Designing a minibinder against a DUF7079 domain protein

The starting design is a helical minibinder of 75 residues, and its target is a DUF7079 domain-containing protein from Zooshikellaceae.

Target: MKKQQQEYYEIAWYSISELFLDTELKGLELKFIAKQLLQTPFTESELNEILIYDVAPVCYGNLLATTGVWEGFDKEWLFSEIQNNKSKNQKIFRLKCKLIKCFYGSALQSQWTIVLEKLRNLRSDCSIP

Starting design: MSEEELERKLRLASIVLKPMLKFLEEIKESKDPEKKIMAEIALEMIEEMKNNGLISEEGKREYERIKEEVRRANQ

Backbone model:
């Protein structure tokens, strides 16, 4: 049960991290991200929290770096950095995350909105009438 | 790294830098403890951009001016 919860987080972490790759993401890539998130039981509110507080603080620098990762983040590095952040002072760390969110370009928020819309549609299709 | 990739990164950093400096300008006189903490965090983020060579000489001057004004306001 605890192991399965961690596996769901790892799926969400890696899938969301793809928004921060140094490459242009199009509708097919965004739908693929949504399909990965479909494997998790997280609500949209929980996924927003994961983006803001788990993934963005690790990955946002890739958008600003001179040379960014464009094929995929190393999973072990990503998961380790997310876990390391959980040991920090959470009041200060969460304020930093809010700043990162506020200062991101609108393109990232636009892509995330599309991912959530696609996920919502996929979940509706899986509903039993 | 190509010159085109570097130029793209500099444009993205500029997109982030201006809102951060504007935010700092707006809150530099604030006595709100949370805004003081956010100012410190924003200054740290800009310092990282500077150290990675992502801001222009003009941007560096504006950053240094605002950093000093925030420091003075906290005295």
């Amino acid at each position: 049960m605890k192991k399965q919860q961690q596996e769901y987080y790892e799926i969400a972490w890696y899938s969301i991290s793809e928004l921060f790759l140094d490459t242009e993401l199009k509708g097919l890539e965004l739908k693929f991200i949504a399909k990965q998130l479909l494997q998790t039981p997280f609500t949209e509110s929980e996924l927003n929290e994961i983006l803001i507080y788990d993934v963005a603080p690790v990955c946002y620098g890739n958008l600003l770096a001179t040379t960014g990762v464009w094929e995929g983040f190393d999973k072990e590095w990503l998961f380790s950095e997310i876990q390391n952040n959980k040991s920090k002072n959470q009041k200060i760390f969460r304020l930093k995350c809010k700043l990162i969110k506020c200062f991101y370009g609108s393109a990232l928020q636009s892509q995330w909105t599309i991912v959530l819309e696609k996920l919502r549609n996929l979940r509706s299709d899986c509903s039993i009438p | 790294m190509s010159e085109e990739e570097l130029e793209r990164k500099l444009r993205l950093a500029s997109i982030v830098l201006k809102p951060m400096l504007k935010f700092l300008e707006e809150i530099k006189e604030s006595k709100d403890p949370e805004k003081k903490i956010m100012a410190e965090i924003a200054l740290e983020m800009i310092e990282e951009m500077k150290n990675n060579g992502l801001i222009s000489e003009e941007g560096k001057r504006e950053y240094e001016r605002i950093k000093e004004e925030v420091r003075r306001a906290n005295q």

On the binder's first helix, R8 and K9 form salt bridges with target D22, while V16, M20 and F23 rest against target F103. The second helix runs along target L95, K96 and L99 and reaches Y60 and L64. All structures and changes in binding described here come from computer prediction, not experiment. Each round mutates the working design, meaning the best binder so far.

Round 1 makes K9V and P19W, and predicted affinity decreases. The variant has no reliable placement. Valine cannot reproduce lysine's salt bridge to target D22 or its hydrogen bonds to the backbone of target N62 and A65, though the bulky tryptophan may also contribute.

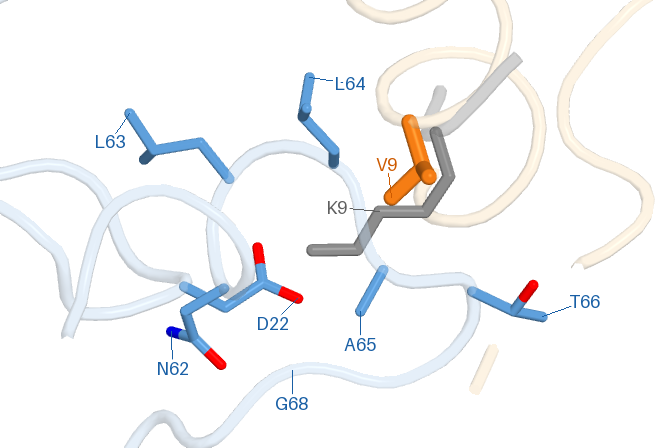
K9V, overlaid on the earlier pose near target D22, N62 and A65, with the old side chain gray, the new one orange and target residues blue. In every panel, a dashed line is a polar contact in that particular model; a bond that most other predictions lack is treated as absent in the text.

Round 2 combines A42T, N52Q and I55L, and predicted affinity increases greatly. Alanine at position 42 only grazed target L99, whereas the larger threonine packs against target F103. Q52 lightly touches target A65 and T66, and position 55 still makes no steady contact. The first helix also gains packing on target L64 and Y104, suggesting a closer overall fit. This becomes the working design.

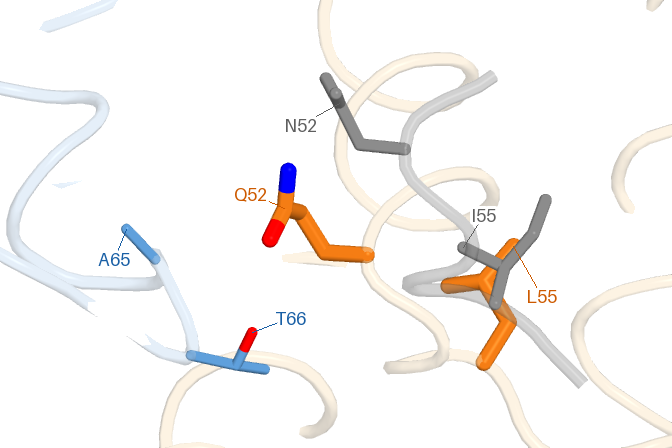
N52Q and I55L, shown with target A65 and T66.

With E5H, F23D and T42V in round 3, predicted affinity decreases sharply. No dependable pose emerges. Histidine removes a negative charge near target D22, but aspartate puts one where the binder's F23 covered target L99 and F103, probably a costly exchange.

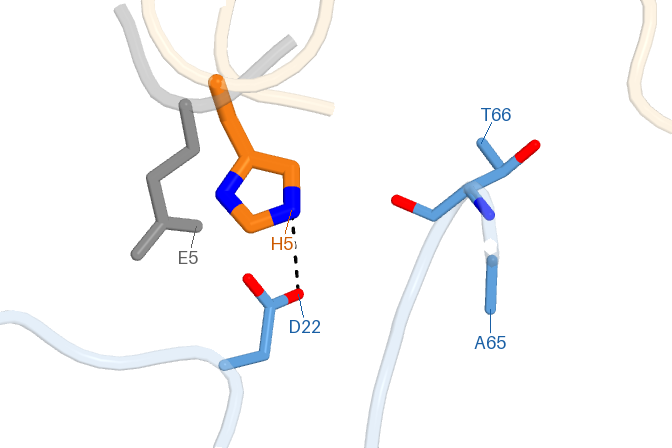
E5H, shown with target D22, A65 and T66.

Round 4 brings E5L and E34D, and predicted affinity increases. Leucine packs against target D22, where glutamate placed like charges together. At position 34, where glutamate lay against target L95, the shorter aspartate forms a salt bridge with target K91. Either improvement in charge matching could be responsible, and both mutations are kept.

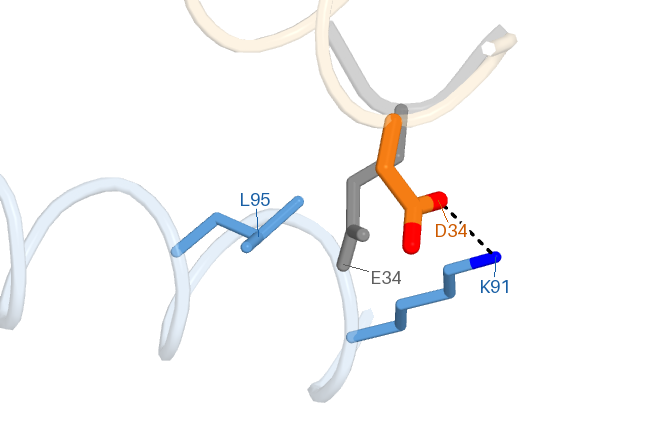
E34D beside target K91 and L95.

L6F, P19K and M49I follow in round 5, and predicted affinity increases again. F6 reaches target T66, which leucine did not steadily touch. K19 keeps proline's packing on target F103 and adds a hydrogen bond to target S106, a combination that suits lysine's long carbon chain and polar tip. I49 takes over methionine's contact with target L64. All three are carried forward.

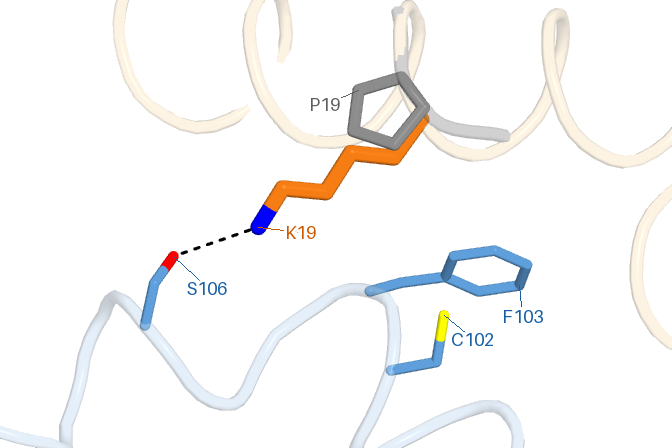
P19K beside target C102, F103 and S106.

Round 6 introduces L12F, A13R and E48P, giving a large decrease in predicted affinity. F12 trades target L64 for Y104, while R13 adds a hydrogen bond to the L64 backbone. Proline loses glutamate's hydrogen bond to target Y60 and may distort the second helix. The binder's M1 and F6 also leave target T66. The working design stands.

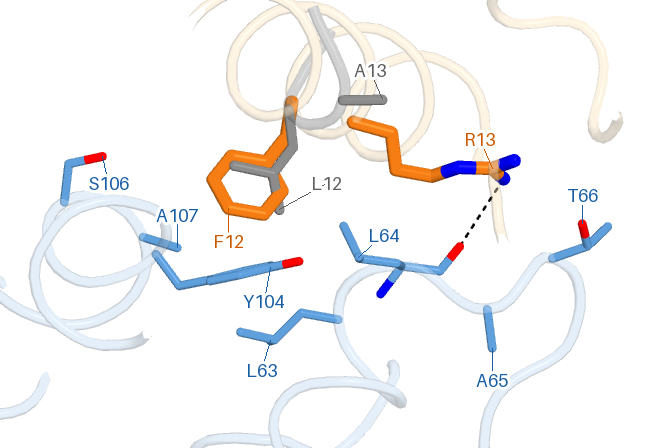
L12F and A13R near target L63, L64, Y104 and A107.

In round 7, L5E, T42L and M45L decrease predicted affinity substantially. Restoring glutamate gives up leucine's packing on target D22 and W70 and returns a negative charge to an acidic neighborhood. L42 still meets target F103, but L45 exchanges target K96 and F103 for Y60. None is retained.

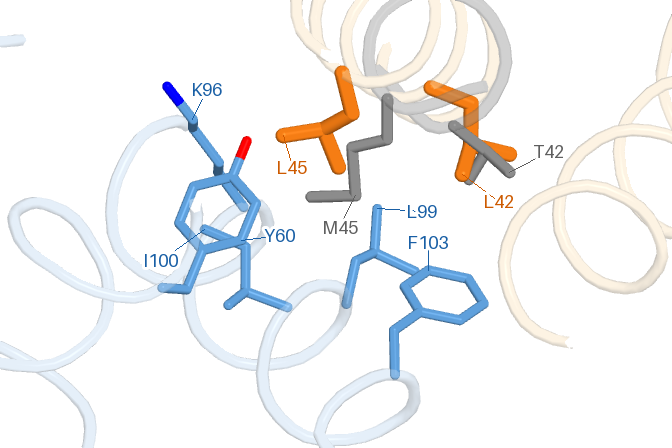
M45L and T42L among target Y60, K96, I100 and F103.

Predicted affinity decreases in round 8, with L12Y, Q52N and Y63F. Tyrosine at position 12 touches more of the target and hydrogen bonds to its Y104 backbone, yet the binder's K9 loses its salt bridge, perhaps displaced by the larger ring. The shorter N52 bonds to the backbone of target L64 instead of to T66. Binder position 63 stays outside the interface.

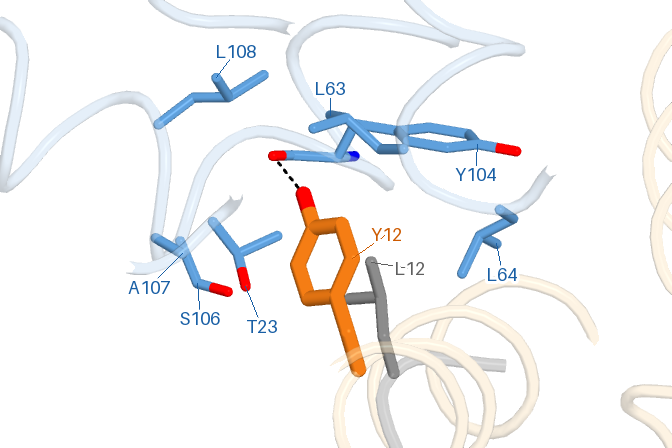
L12Y near target T23, L63, L64, Y104 and A107.

Round 9 pairs L12D with F23I, and predicted affinity decreases steeply. Leucine filled the space between target L63, L64 and A107, whereas aspartate only brushes L64. Isoleucine likewise makes scant contact where phenylalanine covered target L99 and F103. Both changes appear to leave nonpolar surface poorly covered.

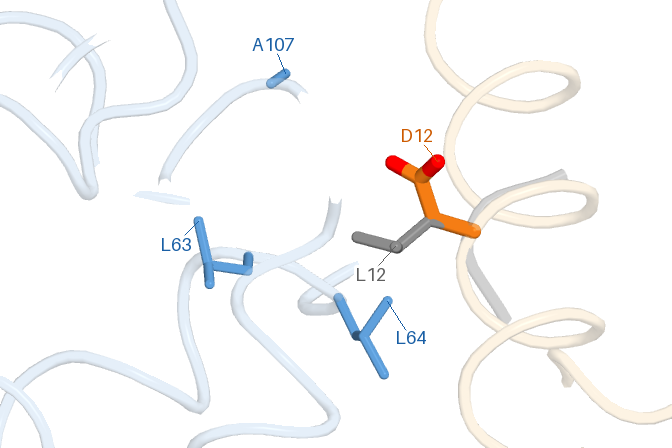
L12D facing target L63, L64 and A107.

F6Q, K9I and F23N make up round 10, and the decrease in predicted affinity is large. The variant cannot be positioned with confidence. It lacks the rings that met target T66, L99 and F103, and isoleucine, like valine earlier, offers nothing to replace the polar bonds of the binder's K9.

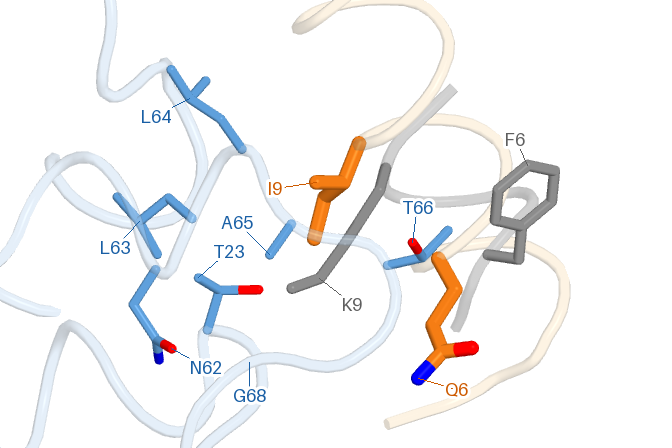
K9I and F6Q near target N62, A65 and T66.

Round 11 tries L12K and F23E, and predicted affinity decreases heavily. The binding arrangement is again uncertain. Both mutations put charges where hydrophobic side chains met the target, around its L64 and F103, and shedding water there would probably be expensive.

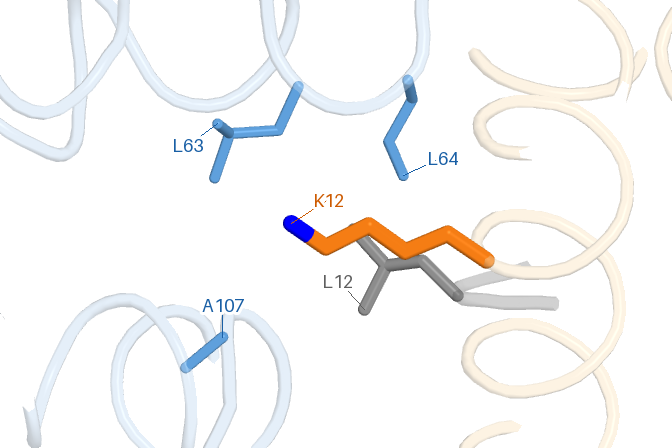
L12K with target L63, L64 and A107.

After F6Y and M45L in round 12, predicted affinity is essentially unchanged. Tyrosine loses the contact with target T66, while L45 keeps target I100 and F103 and swaps K96 for Y60. This suggests that M45L alone does not account for round 7. The working design stays as it is.

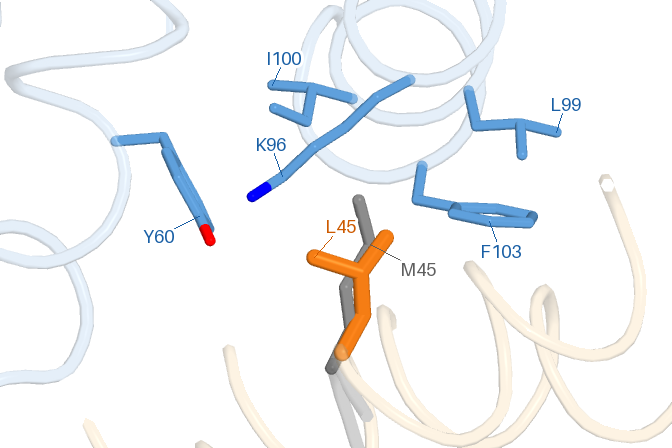
M45L among target Y60, K96, I100 and F103.

Round 13 makes L5F, M38H and I41L, and predicted affinity decreases markedly. F5 and L41 preserve their predecessors' contacts, and L41 adds target L95. The more polar H38 keeps target L95 but loses methionine's hold on L99. That loss may matter, but the contacts do not fully explain so large a drop.

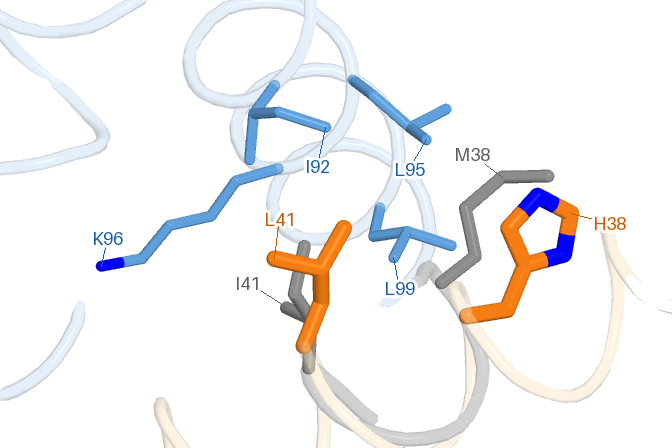
I41L and M38H along target L95, K96 and L99.

A large decrease in predicted affinity follows A13N, K19M and L54K in round 14. N13 still touches target L64, but M19 cannot keep lysine's hydrogen bond to target S106. K54 replaces leucine's packing on target L64 with hydrogen bonds to that residue's backbone and to T66. The binder's Q52 loses its own bonds to T66, so the new ones may only displace the old.

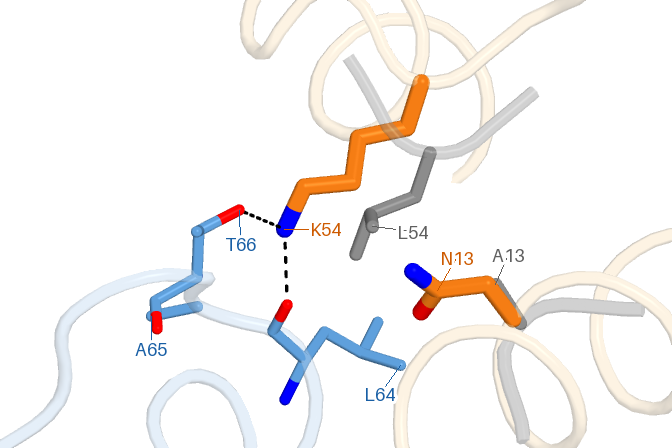
L54K and A13N around target L64, A65 and T66.

Round 15 tests I41M and L54Y, leaving predicted affinity about level. Methionine extends isoleucine's contacts to target I92 and L95. Tyrosine leaves target T66 but, unlike lysine, still packs on L64 while bonding to its backbone. Small losses elsewhere may offset these additions, and neither mutation is adopted.

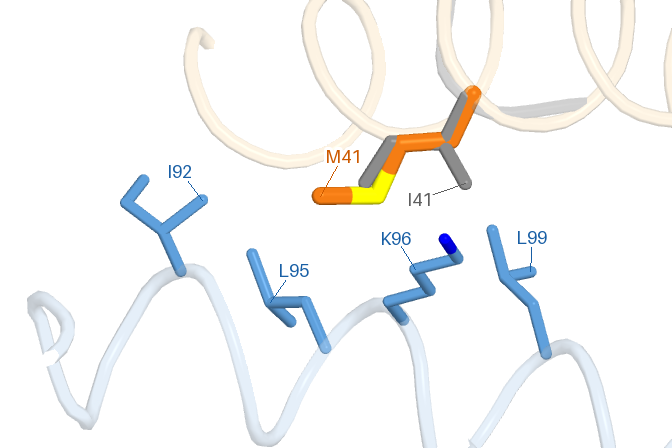
I41M along target I92, L95, K96 and L99.

In round 16, K9R, E48P and Q52M are combined, and predicted affinity decreases. Arginine adds backbone hydrogen bonds to target L21 and V69 but loses the salt bridge to D22, which the binder's R8 takes up. Proline again forfeits the bond to target Y60, and methionine cannot supply glutamine's bonds to target T66.

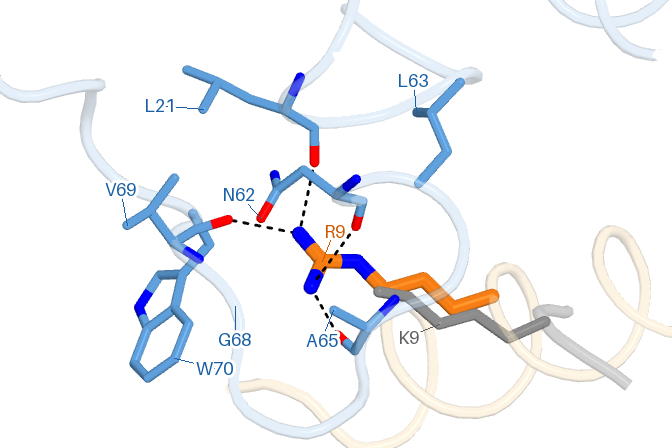
K9R near target L21, N62, A65 and V69.

The best design overall comes from round 5 and carries E5L, L6F, P19K, E34D, A42T, M49I, N52Q and I55L. Its interface is modelled with confidence, and its predicted affinity is far above that of the start.

Final design: MSEELFERKLRLASIVLKKMLKFLEEIKESKDPDKKIMAEITLEMIEEIKNQGLLSEEGKREYERIKEEVRRANQ

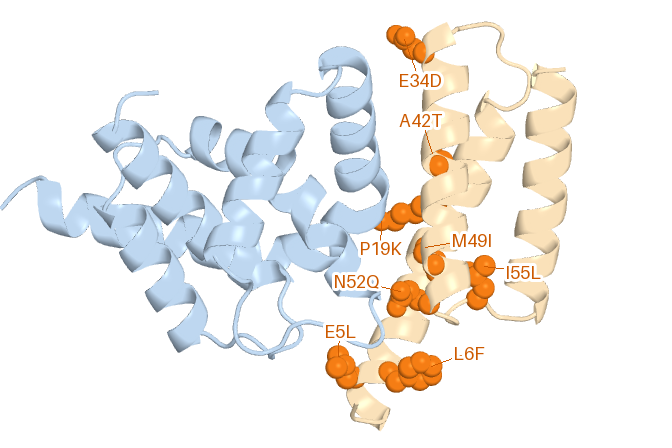
The final complex, with the target pale blue, the binder pale orange and the side chains that differ from the start as orange spheres.

The predictions favor a binder that covers two hydrophobic patches, although mutations were always tested in groups and individual roles remain inferences. Around target L63 and L64, they favor a medium-sized nonpolar residue such as leucine at binder position 12, supported by a small A13 and hydrophobic residues at 49 and 54. Over target L95, L99 and F103, they favor phenylalanine at 23, nonpolar chains at 16, 20, 38, 41 and 45, and a compact threonine at 42. Positions 6, 41, 45 and 54 appear to allow some variation.

Around these patches, the preferred polar residues have specific target partners: K9 with D22 and the N62 and A65 backbone, K19 with S106, D34 with K91, E48 with Y60, and Q52 with T66. The predictions argue against charges at binder positions 12 and 23, aromatic bulk at 12, replacing K9, proline at 48, and an acidic residue at 5 beside target D22.